A histidine at the head of a helix looks over the groove of this target, a PDZ domain from membrane-associated guanylate kinase, WW and PDZ domain-containing protein 3-like. Across the groove runs a strand with an open edge.

The target sequence is: PNTRDLDVFLRKQESGFGFRVLGGDGPDQSIYIGAIIPLGAAEKDGRLRAADELMCIDGIPVRGKSHKQVLDLMTTAARNGHVLLTVRRKIFCE

The starting minibinder, 91 residues long, is: MLTYDEFRERLKGDGEISIRIRFRKRYADRVFEAIDEFKRREKVGMLLVVSEKGEYTYVDTALSKRDLRRLLEYLRREGLDRALRFRIYPQ

This is the structural model for those sequences.
């Protein structure tokens, strides 16, 4: 499968980082960027896209983590004021 | 899971809590729109971790009790209070 990993650094705005995540309710389920919030940090940055698979938050892999654990990682990032996301994106190239 | 009124009674005082909100998926657009309006008007950053199972949508989030009390007002104004059920995660 053709995919690429990307690192996306976001600074927090008053309304947060500007995206929602979506995934199955279990530690073996993949987690994806579900929506980019208009006028939010992620949209202004421009690199993050819906359907990107979330791989790491601040260098910590999300594989095997529950939704609560992912929420906890993002809560820590919000307290720090910034987050580094590693996402995996499908590439439609030759 | 707690009803709206039961959950509201748990929001007295201070502190940040993590919660799960459950609702039937037909309400999702209205719920997300109300949350987005809340976040924009109150300048509150909150992450939503969303899942679906069967006919239900689940939203995991963390917020201060103060901000949650305000969020509940936005949800009630939209007529959503009876559509929602809540769980408070242990620390």
């Amino acid at each position: 499968p053709n995919t690429r990993d990307l690192d996306v650094f976001l600074r927090k705005q008053e309304s947060g980082f500007g995206f929602r995540v979506l995934g199955g309710d279990g530690p073996d389920q993949s987690i994806y960027i579900g929506a980019i919030i208009p006028l939010g940090a992620a949209e202004k940055d421009g690199r993050l896209r819906a359907a990107d698979e979330l791989m790491c938050i601040d260098g910590i892999p999300v594989r095997g983590k529950s939704h609560k654990q992912v929420l906890d990682l993002m809560t820590t990032a919000a307290r720090n004021g910034h987050v580094l996301l590693t996402v995996r994106r499908k590439i439609f190239c030759e | 899971m707690l009803t709206y009124d039961e959950f509201r009674e748990r929001l007295k005082g201070d502190g940040e809590i993590s919660i799960r909100i459950r609702f039937r998926k037909r309400y999702a657009d209205r719920v997300f729109e109300a949350i987005d309006e809340f976040k924009r008007r109150e300048k509150v950053g909150m992450l939503l971790v969303v899942s679906e199972k069967g006919e239900y949508t689940y939203v995991d989030t963390a917020l201060s009790k103060r901000d949650l009390r305000r969020l509940l007002e936005y949800l009630r104004r939209e007529g959503l209070d009876r559509a929602l059920r809540f769980r408070i995660y242990p620390q």

Every structure and outcome here comes from a structure prediction model, and none has been tested by experiment.

At the start, binder L48 and V50 pair with that strand through backbone hydrogen bonds to target V21 and G23. Between them, binder V49 sits against target V21, L71 and the histidine, H67. Each candidate makes one mutation in the running best binder.

## R10K

Binder R10, in the first helix, has no lasting contact with the target. What does lysine do here?

Computed binding holds level, so the starting design remains the running best. Lysine is equally uninvolved and keeps the positive charge.

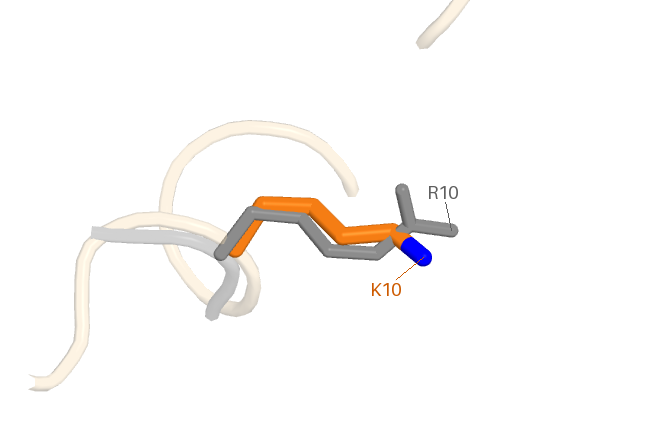
R10K, with the old side chain gray and the new one orange; target residues, blue in close-ups, are too distant to appear. The close-ups each come from a single predicted structure, whose polar contacts are dashed; some don't hold up in repeat predictions, and the text doesn't count them.

## E42Q

Binder E42, in the second helix, also lacks a steady partner on the target. Does removing its charge matter?

The mutation is computed to be favorable and is carried forward. Q42 finds no steady partner either, but binder D36 now rests against target I37. The helix may settle differently, though the contacts give no direct explanation.

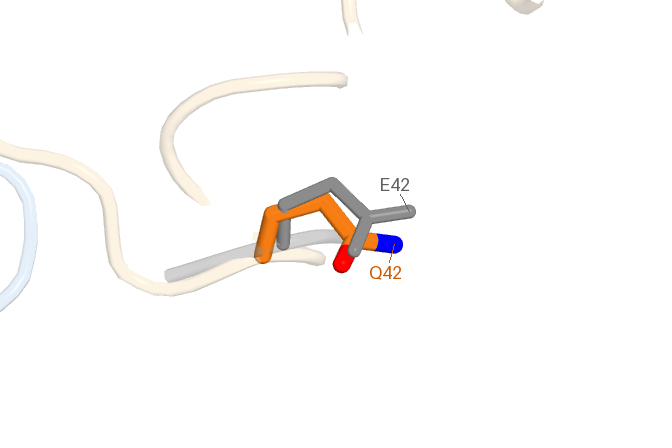
E42Q, with no target residue near enough to draw.

## K39A

On the same helix, binder K39 lies against target S15. What happens when it shrinks to alanine?

Computed binding goes up, and this candidate becomes the running best. A39 only grazes S15, which suggests that the long, charged lysine costs more here than its contact repays.

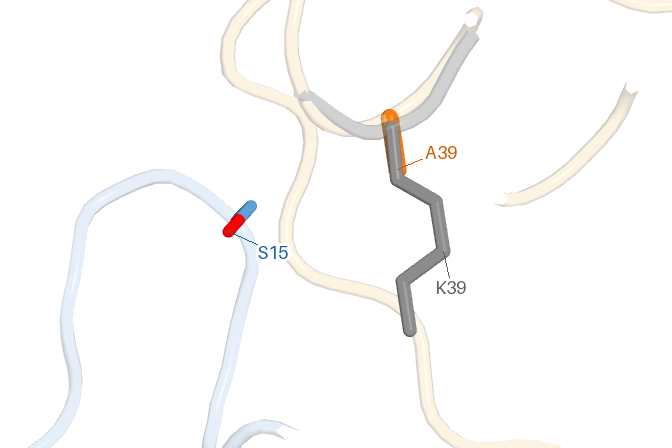
K39A beside target S15.

## K43L

In the following loop, binder K43 leans on target E14 and forms a salt bridge with it. How does leucine compare?

This candidate is expected to be a weaker binder, and K43 stays. Leucine hardly reaches E14 and cannot pair with its charge, so the missing salt bridge is the likely cause.

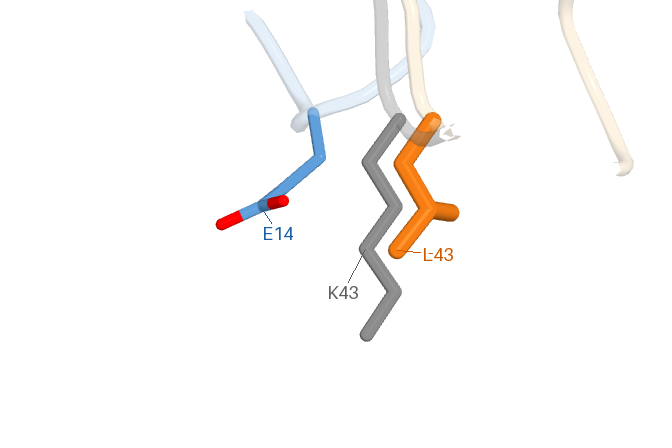
K43L beside target E14.

## M46I

Further along the loop, binder M46 brushes target S15 and G16. What would you expect from isoleucine?

The mutation is expected to enhance affinity and joins the running best. I46 keeps only a faint touch on S15, so added contact is an unlikely reason. A side chain that branches next to the backbone may instead steady the loop.

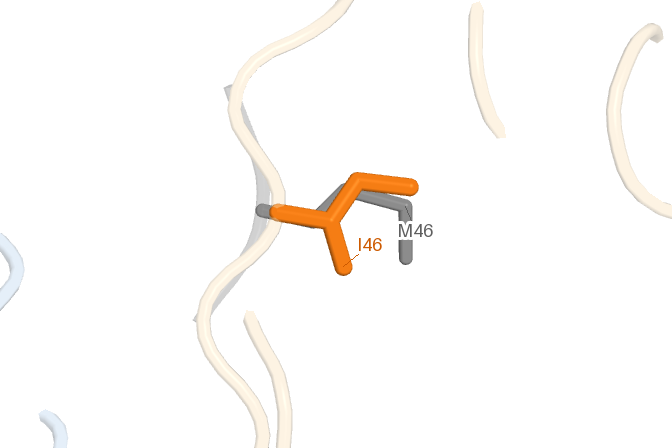
M46I, with no target residue within drawing range.

## V44Y

Binder V44, in the same loop, lightly touches target E14 and S15. What does a tyrosine ring do there?

Computed binding goes down sharply, and valine is retained. Y44 makes a backbone hydrogen bond with target E14, but binder K43 loses its salt bridge and binder L47 leaves target F19. Binder D60 also comes near the like-charged target D25. The bulky ring probably shifts the loop and disturbs the wider fit.

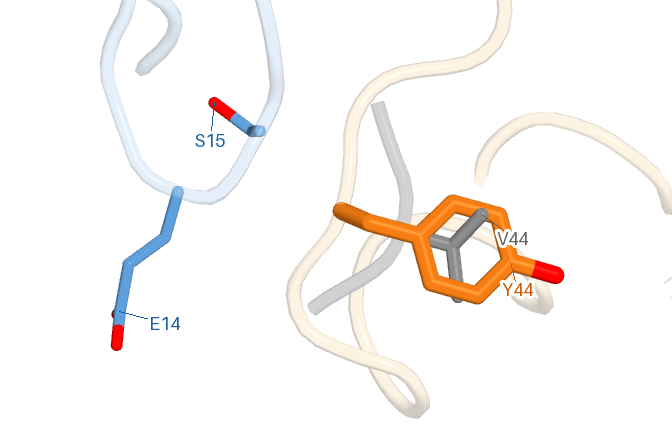
V44Y with target E14 and S15.

## L48E

Binder L48, in the second strand, lies against target R20 while its backbone bonds to target V21. How does glutamate fare beside that arginine?

It is computed to be strongly unfavorable, and leucine stays. The binder can no longer be placed on the target with confidence, so no new contacts can be read. Leucine plausibly covers the nonpolar stem of R20 and shelters the strand pairing, a job that an opposite charge would not replace.

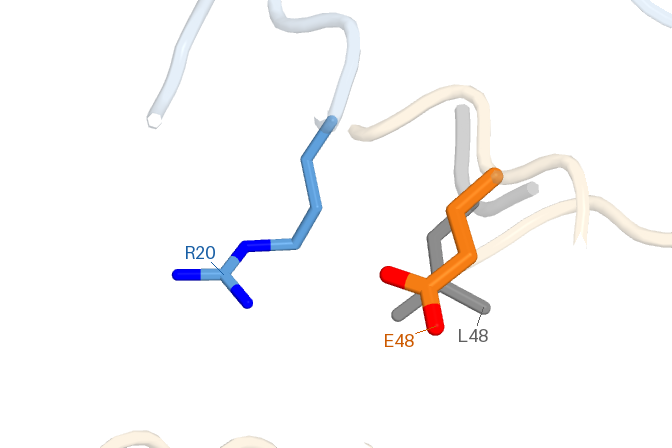
L48E laid onto the earlier design's pose, with target R20.

## L47P

Just before that strand, binder L47 nestles against target F19 and M74. What follows when proline takes its place?

The candidate is expected to be a stronger binder and takes over as the running best. P47 rests on target L71, and binder V44 gains a backbone hydrogen bond with target E14. Proline restricts the backbone while remaining nonpolar, so it may preshape the entry into the groove.

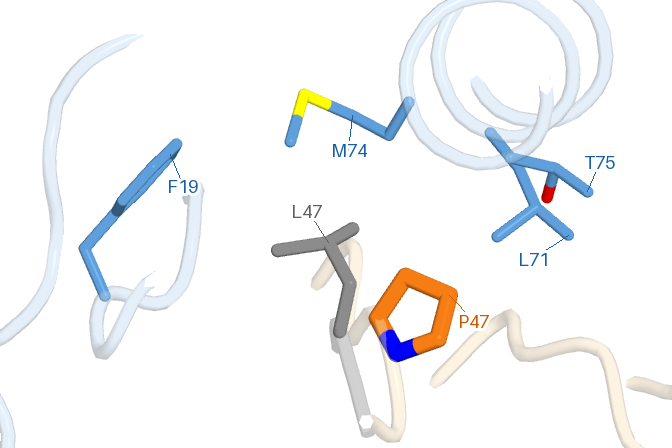
L47P among target F19, L71, M74 and T75.

## A62N

Binder A62, in the third strand, contacts target L71. Does the larger, polar asparagine shift the balance?

Expected affinity is about the same, and alanine is kept. N62 reaches target T75 as well as L71, but the cost of partly burying an amide may cancel that gain.

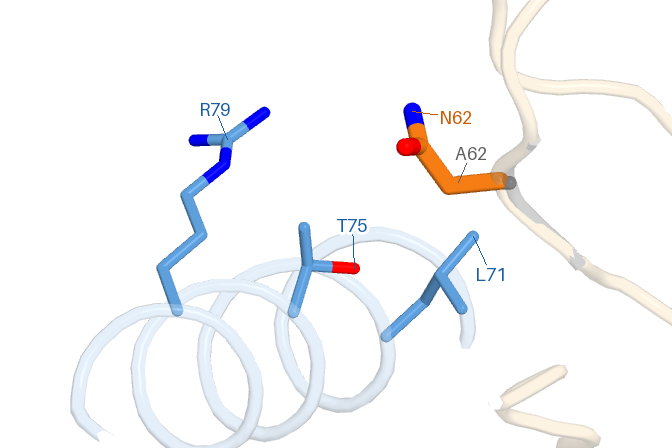
A62N with target L71, T75 and R79.

## I46P

Back in the loop, binder I46 just skims target S15. What does a second proline, next to P47, bring?

Computed binding goes up, and P46 is carried forward. It has no steady target contact, but its surroundings rearrange. Binder P47 moves from target L71 to M74 and A78, and binder V50 gains target R20. Meanwhile binder V44 loses its hydrogen bond and binder A62 leaves L71. The progression from methionine to isoleucine to proline suggests that this position rewards backbone restraint.

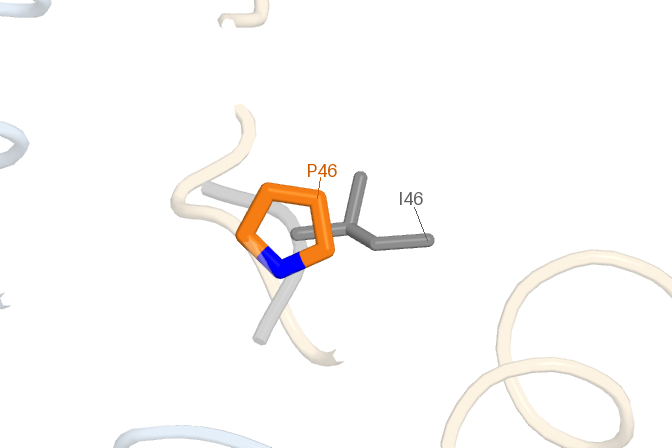
I46P, with no target residue close enough to show.

## E52K

Binder E52, further along the second strand, makes no consistent target contact. What if its charge is reversed?

Computed binding scarcely moves, and the running best stands. K52 brushes target L22, G23 and D25 without forming a salt bridge, while binder D36 parts from target I37. These changes seem too peripheral to matter.

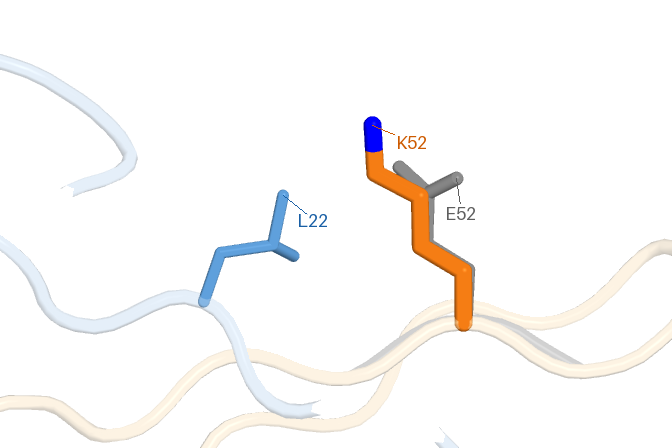
E52K beside target L22.

## D60Q

Binder D60, in the third strand, sits at the fringe of target H67, K68 and L71. How does a longer, neutral glutamine do?

The mutation is expected to reduce affinity and is dropped. Q60 keeps the same light contacts and binder V44 regains its hydrogen bond, but binder Y89 loses target K68 and binder D36 loses target I37. Aspartate's negative charge may help hold this region near the positive K68.

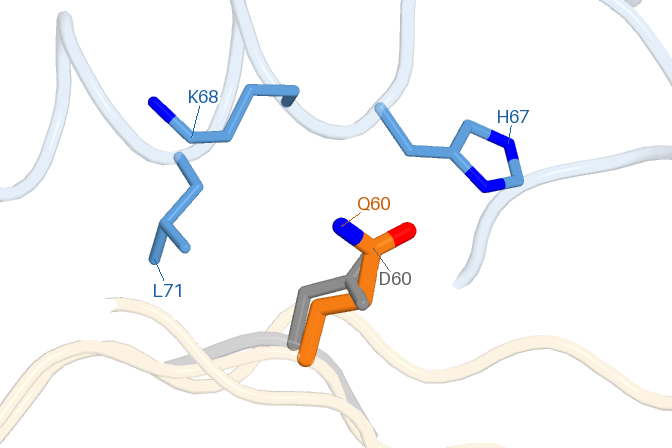
D60Q with target H67, K68 and L71.

## V50M

Binder V50 lies across target R20 and L22, its backbone bonded to target V21 and G23. What difference does methionine make?

The mutation is computed to be neutral, so valine remains. M50 makes all the same contacts, suggesting that this spot has room for either nonpolar side chain.

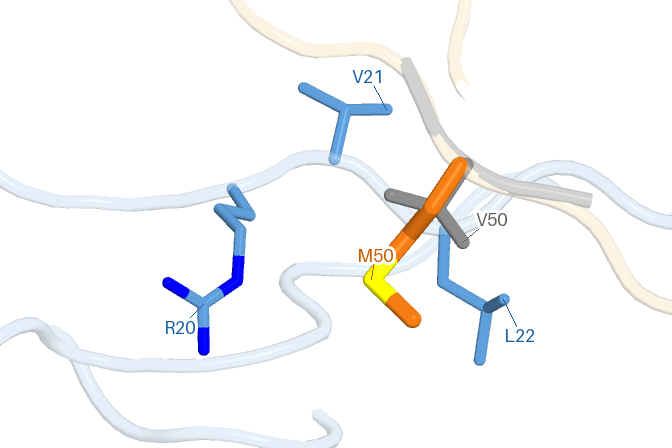
V50M with target R20, V21 and L22.

## E16Q

Binder E16, in the first strand, forms a salt bridge with target R79. What happens when the acid becomes an amide?

Computed binding is essentially unchanged, and E16 stays. Q16 gives up the bridge and merely grazes target T75. That charge pair may be worth little because water competes for both partners.

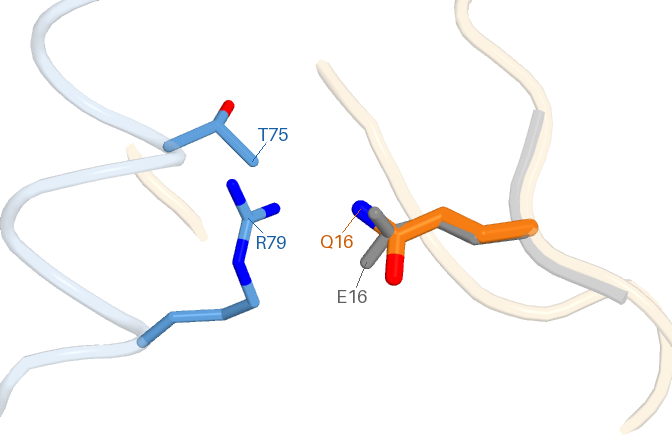
E16Q with target T75 and R79.

## K43R

Binder K43 still lies against target E14 and pairs with its charge. Where does arginine land?

This candidate is expected to bind about equally well, and lysine is kept. R43 preserves both the contact and the salt bridge. Taken with the leucine result, this points to positive charge as the useful feature.

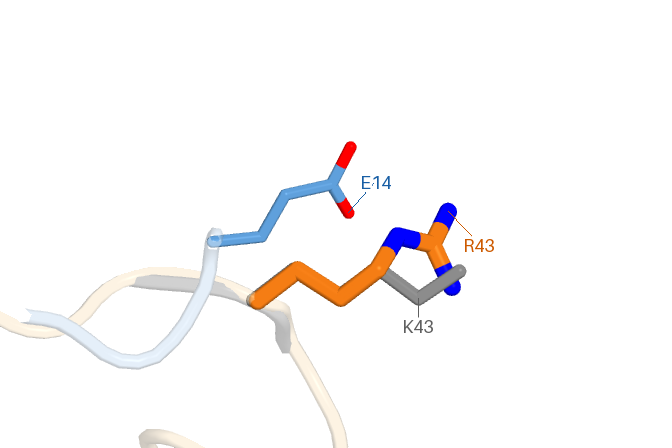
K43R beside target E14.

## A39I

Binder A39 has only a glancing contact with target S15. What comes of the bulkier isoleucine?

Expected affinity stays level, and alanine remains. I39 sits more firmly on S15, while binder D36 loses target I37. Since small and large nonpolar residues do equally well, lysine's drawback here is more likely charge than bulk.

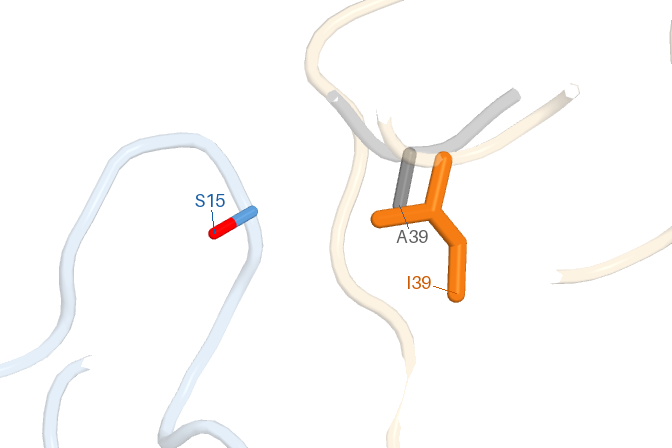
A39I beside target S15.

## The resulting design

The overall best carries K39A/E42Q/M46P/L47P. It is expected to be a much stronger binder than the starting design, and its interface is predicted with confidence.

Its sequence is: MLTYDEFRERLKGDGEISIRIRFRKRYADRVFEAIDEFARRQKVGPPLVVSEKGEYTYVDTALSKRDLRRLLEYLRREGLDRALRFRIYPQ

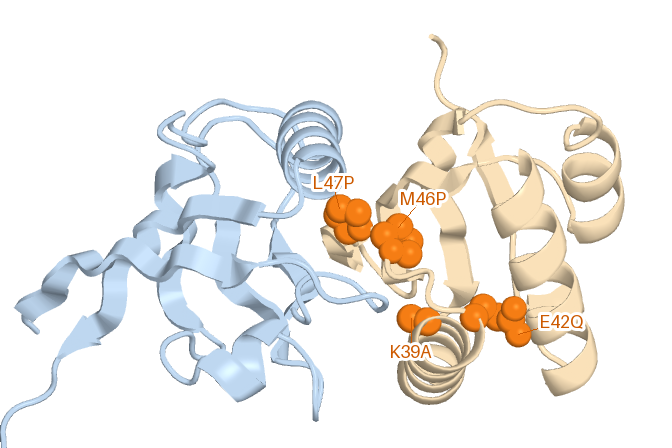
The whole final complex, with the target pale blue, the binder pale orange and the side chains that differ from the start as orange spheres.

So what does this target want? The predictions favor a nonpolar binder strand paired with target V21 and G23. Binder L48 covers target R20, and binder V49 fills the space among target V21, H67, V70 and L71. Position 50 accepts valine or methionine. Leading into that strand, prolines are favored at binder positions 46 and 47, with P47 against target M74 and A78.

Around this core, the predictions favor a positive residue at binder position 43 for target E14, aspartate at 60, and uncharged residues at 39 and 42. Binder F32 and D36 meet target R20, and binder S18 and Y89 meet target K68, though no mutation tests them. The salt bridge to target R79 appears dispensable.

The changes to avoid, judging by computed binding, are above all an acid at binder position 48 and a bulky ring at 44, followed by loss of the charge at 43 or 60.